An exposed phenylalanine, set in a β-strand among aliphatic and basic side chains, marks the site considered here on a JAB domain-containing protein from Alphaproteobacteria. Its partner is a helical minibinder of 64 residues. All structures and binding outcomes below are computed, and none has been measured experimentally.

Target: MDFHPCKSSGGLPVNVHFKIRAPLLDAIRGDLRRRHAFAYERVGWISAGVSRIGDGSLFLLAQDYHPVEDADYIDDPSVGAMMGSKAIRKALQRSYQSRTAALHVHMHEHRGRPGFSGTDIRENAKFVPDFFNVAAHVPHGAIVLSADNIAGDLWLARGQGPLPIARFTAVGATLWMEGAMS

Starting binder: MTADEIIALFFQHLTPEQAKGKPKEQVKDMFYDFVLHEMPDVTAEEWHEIAEKFIVRLDEIKAQ

The predicted pose of the binder on its target:
């Protein structure tokens, strides 16, 4: 990935990394696959610690996952399912209390690189500003999963985003380093 | 594990001479992945200290 000073977005260059323990990612996928009485897709929230490094890197260190409770879904045939205002308020409170980034997460059932739908993009843009009203000191955003891959967008502050998350690492048992295998 | 300890451990696996011969961004990515593997419960504050110290040390190595 080439990293250049970003003149088209009007901000300082930021390279966003998302790190997650493999067992936590597996648990998130397991939860999101669960059937719901009327929702086509489940949603949840990842809480991530934030570290800004002087070289322009920003790290999101995933700490916890909070599924949206079944009772907090709204049955809306036009969009399949939506989380209600109660689910959003719970996520806001957690982000404020823990000083963590709030990352919305949902999953598509396919393999390969996932993407945000047009509906996802519009809904993300609507709810993200609410987080900056409450927890303005950390970034916020959204993650989308597939069966074997991940993508995401991050807002650094109100009106500053979305910025694609450039790098994802699921930390597991495999360690591959030059010199480590000599 | 302290920042100094994890940095020293990394350089046992990738010597400073080997690191000097690689693109700086590649070495940083290798180190970041290494730390998260060795310290899966690292906090954001610990990570910040570790990463900042490593960048300084890598800049010193590259300047030699």
């Amino acid at each position: 990935m080439d990293f250049h000073p970003c003149k088209s977005s009007g901000g300082l260059p930021v390279n966003v990394h998302f790190k997650i323990r493999a067992p936590l990612l597996d648990a998130i996928r397991g939860d999101l696959r669960r059937r719901h009485a009327f929702a086509y897709e489940r949603v949840g929230w990842i809480s991530a610690g934030v570290s800004r490094i002087g070289d322009g890197s920003l790290f999101l260190l995933a700490q916890d996952y909070h599924p949206v409770e079944d009772a907090d879904y709204i049955d809306d045939p036009s969009v399949g399912a939506m989380m209600g205002s109660k689910a959003i308020r719970k996520a806001l409170q957690r982000s404020y209390q823990s000083r963590t980034a709030a990352l919305h997460v949902h999953m598509h059932e396919h393999r390969g690189r996932p993407g945000f739908s047009g509906t996802d993009i519009r809904e993300n843009a609507k709810f993200v500003p609410d987080f900056f009203n409450v927890a303005a000191h950390v970034p916020h955003g959204a993650i989308v999963l597939s069966a074997d891959n991940i993508a995401g967008d991050l807002w650094l502050a109100r009106g500053q985003g979305p910025l694609p998350i450039a790098r994802f690492t699921a930390v597991g048992a495999t360690l591959w380093m030059e010199g480590a295998m000599s | 594990m302290t920042a100094d300890e994890i940095i020293a451990l990394f350089f046992q696996h990738l010597t400073p001479e080997q690191a000097k011969g690689k693109p700086k961004e590649q070495v940083k990515d290798m180190f970041y992945d290494f730390v998260l593997h060795e310290m899966p419960d690292v906090t954001a504050e610990e990570w910040h200290e570790i990463a900042e110290k490593f960048i300084v040390r890598l800049d010193e190595i590259k300047a030699q």

That phenylalanine, target F59, meets binder Y32 on helix 3 and W47 on helix 4. Nearby, binder K28, D29 and D33 form salt bridges with target D55, R167 and K19, respectively. Each mutant is compared with the parent sequence, the best design up to that point.

## Mutant 1: T43W/H48Y

Binder T43, in a loop, grazes target L61, while H48 on helix 4 hydrogen-bonds to the backbone of target R52. The pair is instructive because it greatly impairs predicted binding. W43 finds no stable contact, and Y48 rests against R52 without the hydrogen bond. Losing that polar anchor may matter, although the two mutations are not separated.

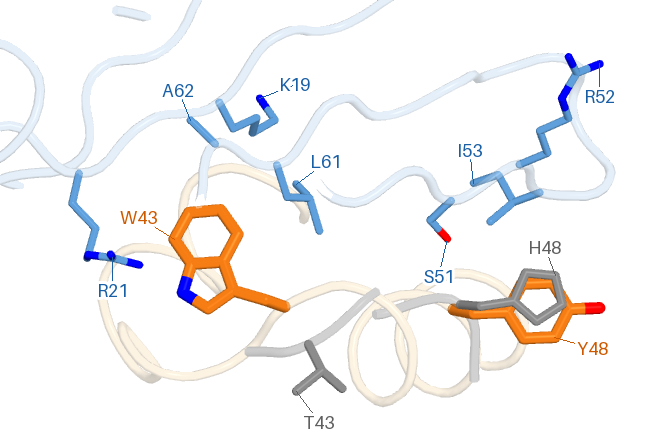
T43W/H48Y near target S51, R52 and L61, with old side chains gray, new ones orange and target residues blue. Here and below, any dashes link polar atoms that lie close in one sampled model; a bond that most other predictions lack is treated as absent in the text.

## Mutant 2: H13W/M30F

Neither H13 on binder helix 1 nor M30 on helix 3 touches the target consistently. H13W/M30F appears detrimental to predicted binding. Both new rings reach target M177, and W13 also meets M181, but binder D33 and H37 lose hydrogen bonds to target T169 and G172. Added hydrophobic contact is evidently no guarantee of improvement.

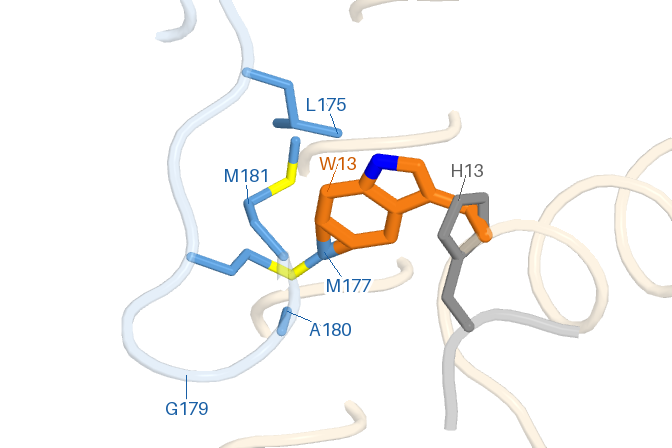
H13W near target L175, M177 and M181.

## Mutant 3: M30F

Here the uncontacted M30 changes alone. Probably, M30F leaves the binder holding the target about as tightly in the model, so the parent sequence stays. F30 only brushes target W176 and M181. The same hydrogen bonds disappear as in mutant 2, which points to H13W, rather than their loss, as the liability there.

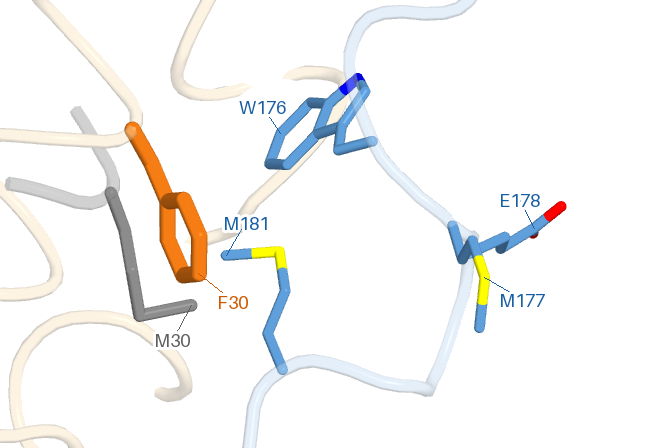
M30F near target W176, M177 and M181.

## Mutant 4: M30Q/E52A

M30 changes again, now with helix 4 residue E52, which lies against target I53 and hydrogen-bonds to the G54 backbone. This mutant merits attention because it weakens predicted binding. Q30 skims target M177, and A52 loses both interactions. Alanine's short, nonpolar side chain is a plausible cause, though Q30 may contribute.

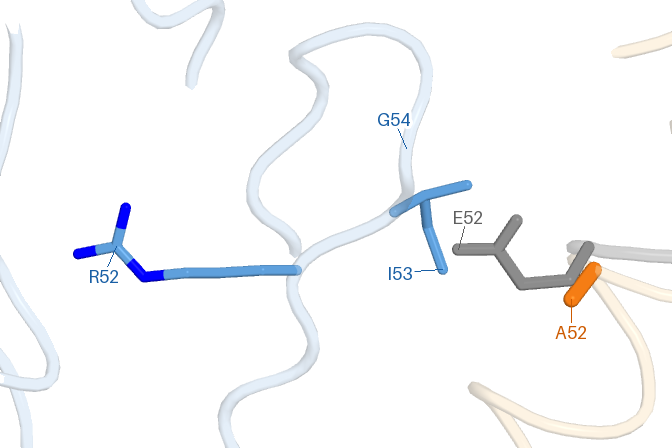
E52A beside target R52, I53 and G54.

## Mutant 5: D29E/A51P

Binder D29 pairs with target R167, and A51 on helix 4 sits against target I53. The mutations appear highly detrimental to modelled binding. The longer E29 bridges to both target K19 and R167, but the binder shifts and its K28 loses target D55. P51 only grazes target S51. Proline lacks the amide hydrogen a helix needs, so distortion may outweigh the added charge pairing.

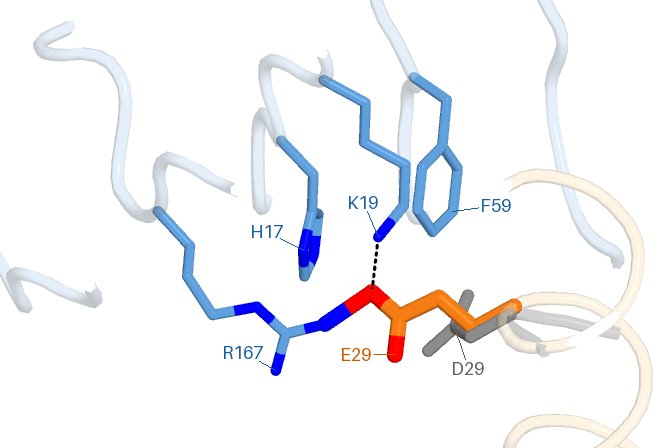
D29E near target K19, F59 and R167, with the old binder laid onto the new pose.

## Mutant 6: H13I/W47P

H13 has no regular partner, whereas W47 covers target F59 and L61. Probably, H13I/W47P leaves the binder far less tightly bound, as the prediction drops steeply and yields no reliable placement. Proline removes a broad hydrophobic surface and may disrupt helix 4, though I13 cannot be excused.

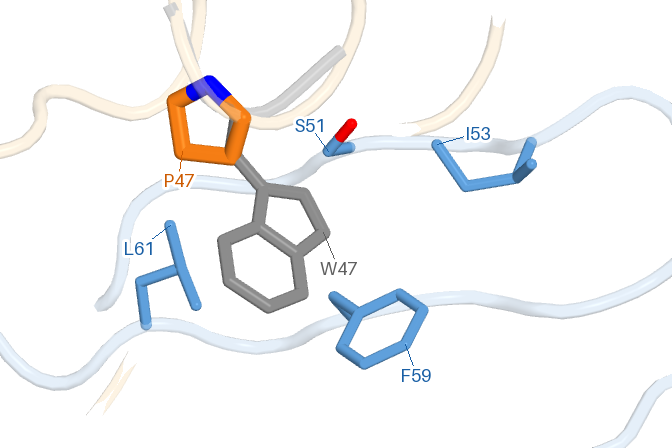
W47P near target F59 and L61, with the mutant laid onto the earlier design's pose.

## Mutant 7: A44G

A44, early in binder helix 4, rests on target G49. A44G is worth a look because it improves predicted binding, and it enters the parent sequence. G44 lightly contacts target G49, V50, S51, L61 and Q63. Binder H48 gains a backbone hydrogen bond to target S51, and L36 reaches target R21. Removing the methyl group likely lets the helix settle closer to the strand. The hydrogen bonds to target T169 and G172 vanish here too, so they seem dispensable.

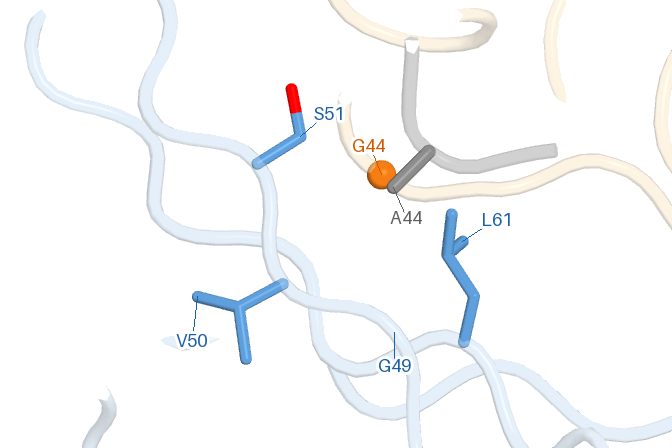
A44G facing target G49, V50, S51 and L61.

## Mutant 8: L14I/K22Y

Both binder residues lie in loops: L14 brushes target E178, and K22 forms a salt bridge with it. L14I/K22Y appears beneficial to predicted binding, and both mutations are carried forward. I14 settles against target W176, and binder F34 gains contact with target L175, while Y22 has no lasting partner. Hydrophobic packing may more than repay the lost salt bridge, but neither mutation is tested alone.

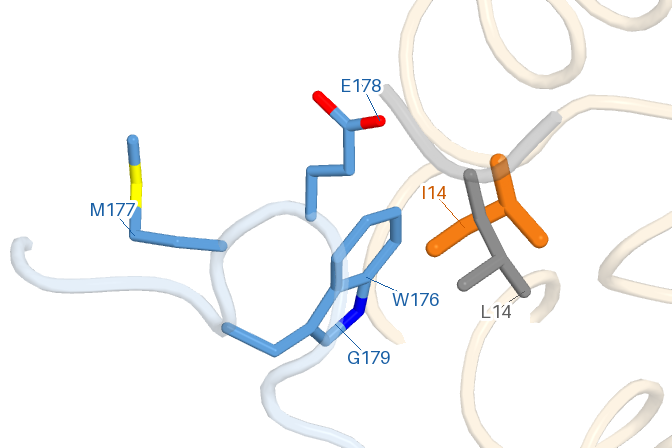
L14I near target W176, M177 and E178.

## Mutant 9: D33Y/I55V

Binder D33 pairs with target K19 and contacts V171, while I55 on helix 4 skims target I53 and D55. Probably, D33Y/I55V leaves the binder gripping much less tightly, to judge by the prediction. No dependable complex emerges. Exchanging a compact carboxylate for a bulky neutral ring seems more disruptive than trimming a marginal isoleucine.

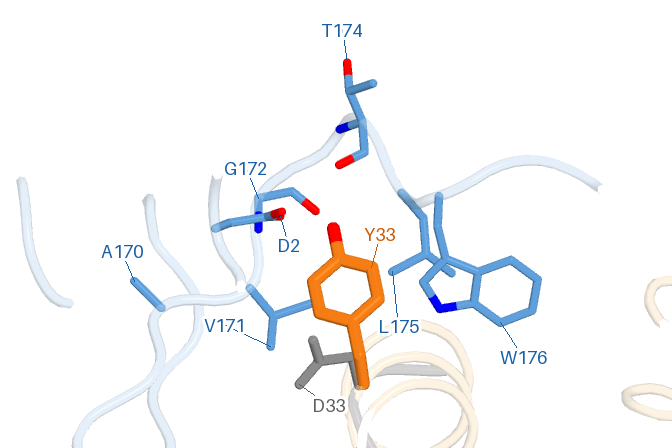
D33Y near target V171, G172 and L175, with the mutant laid onto the earlier design's pose.

## Mutant 10: H13N

In the current parent sequence, H13 lightly touches target W176. H13N deserves notice because it severely impairs predicted binding. N13 now lies against W176, while binder I14 leaves that ring for target M181. Displacing I14 could be costly, but these modest changes do not fully explain so large an effect.

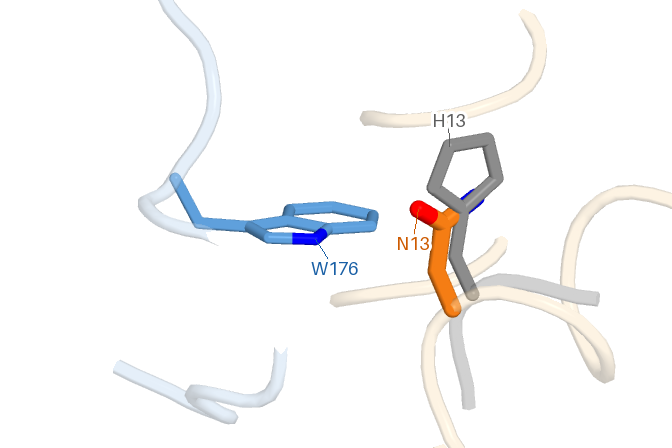
H13N beside target W176.

## Mutant 11: Q26E/D33E

Q26 on binder helix 3 makes no steady contact, and D33 is the partner of target K19. The pair appears strongly detrimental to predicted binding, and the binder's position becomes uncertain. Glutamate keeps the charge at position 33, so side-chain length may matter as well, although the new charge at 26 could be responsible.

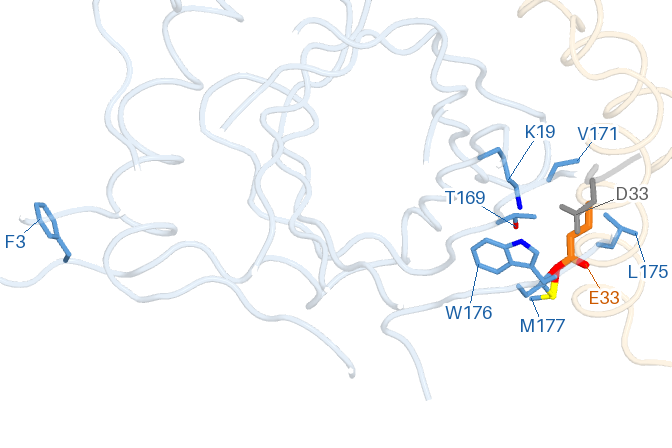
D33E near target K19, T169 and V171.

## Mutant 12: L36M/V56A

L36 on binder helix 3 contacts target K19, I20, R21 and V171, while V56 on helix 4 has no stable partner. Probably, L36M/V56A leaves the binder attached more tightly, as the prediction improves, and both mutations join the parent sequence. M36 keeps these contacts except R21, binder H37 gains packing against target A173, and A56 stays clear. Flexible methionine may fit better, but the contacts do not settle which mutation helps.

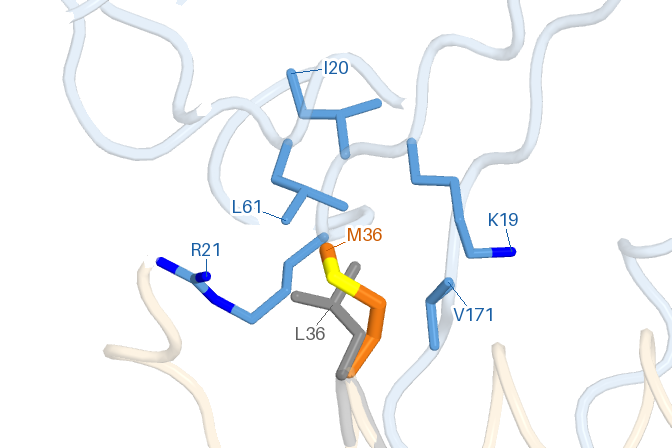
L36M among target K19, I20, R21 and V171.

## Mutant 13: F34Y/M36R

On helix 3, F34 grazes target L175, and M36 lies against target K19, I20 and V171. This mutant is informative because it sharply reduces predicted binding, leaving no trustworthy pose. Arginine would bring positive charge to a largely nonpolar contact beside K19, a likely mismatch, though the hydroxyl of Y34 may also interfere.

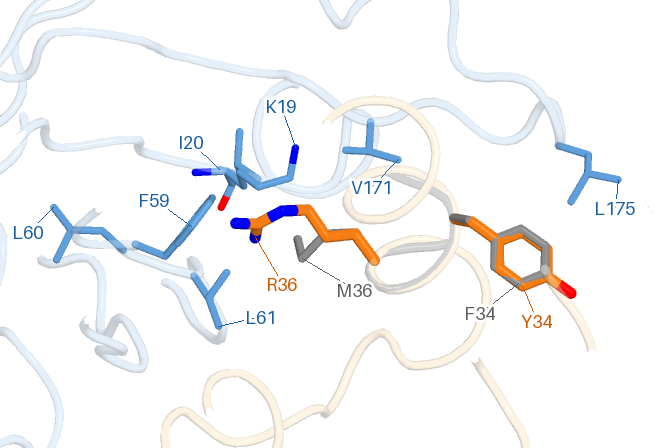
F34Y/M36R near target K19, I20, V171 and L175, with the mutant laid onto the earlier design's pose.

## Mutant 14: D29N/D33F

These binder aspartates pair with target R167 and K19. Replacing them appears very detrimental to computed binding, and the binder cannot be placed with confidence. Neither replacement can form a salt bridge, so the basic patch presumably loses its complement.

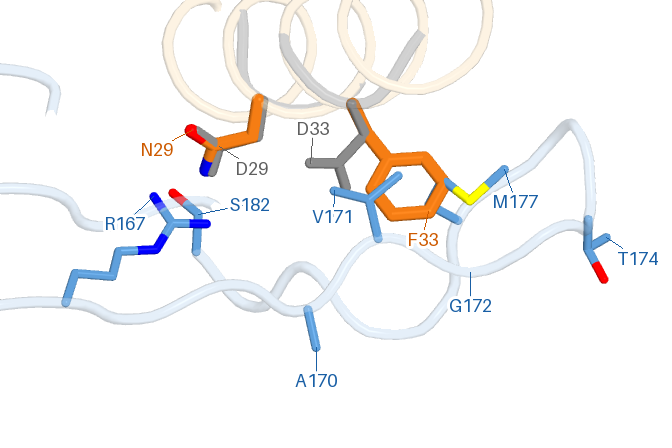
D29N/D33F near target R167 and V171, with the mutant laid onto the earlier design's pose.

## Mutant 15: H37Y/E52M

Binder H37 contacts target A173 and L175 and hydrogen-bonds to the A173 backbone, while E52 bonds to the target G54 backbone. Probably, H37Y/E52M leaves the binder far more weakly bound in the model. Y37 preserves the histidine's interactions, but M52 merely brushes target I53 and G54. As in mutant 4, suspicion falls on the lost glutamate hydrogen bond, without proof.

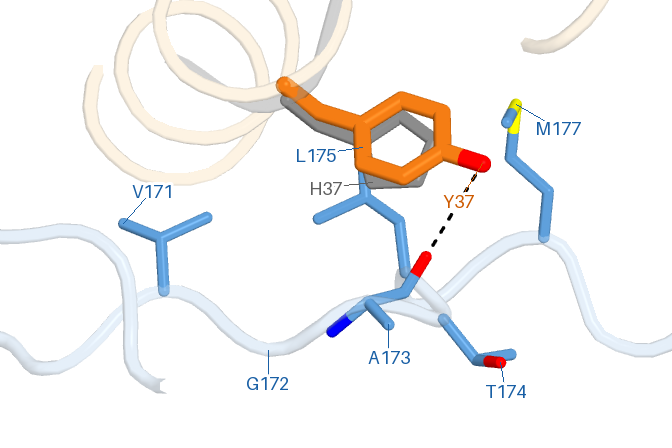
H37Y near target G172, A173 and L175.

## What the target asks of a binder

The best design is mutant 12, which carries L14I/K22Y/L36M/A44G/V56A and is predicted to bind far better than the starting sequence, with a confidently modelled interface.

Final binder: MTADEIIALFFQHITPEQAKGYPKEQVKDMFYDFVMHEMPDVTGEEWHEIAEKFIARLDEIKAQ

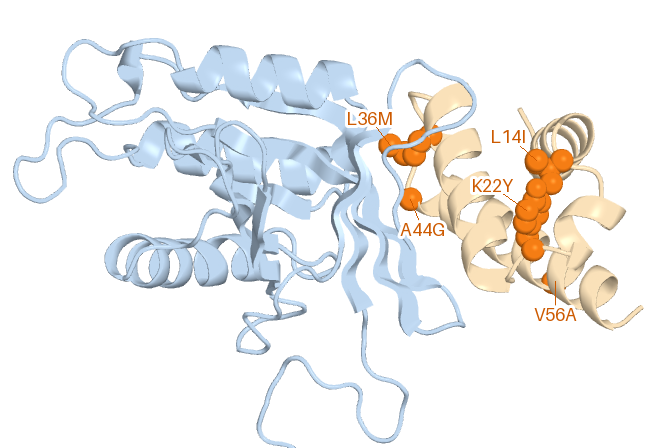
The final complex, with the target pale blue, the binder pale orange and side chains differing from the start as orange spheres.

The predictions favor a hydrophobic center, with binder Y32 and W47 over target F59, W47 also on L61, and flexible, nonpolar M36 against I20 and V171. Around it they favor complementary charges: binder D29 and D33 facing target R167 and K19, and K28 facing D55. At the edge, binder I14 and M30 meet target W176, and H37 meets A173 and L175.

Along helix 4, they favor glycine at position 44, whose backbone bonds to target S51, and the hydrogen-bonding side chains H48 and E52 for the backbone of target R52 and G54.

The computed results argue against replacing binder H13 or D33, placing proline in helix 4, or putting a positive charge at position 36, although most of that evidence comes from paired mutations. Close fit appears to count for more than added bulk.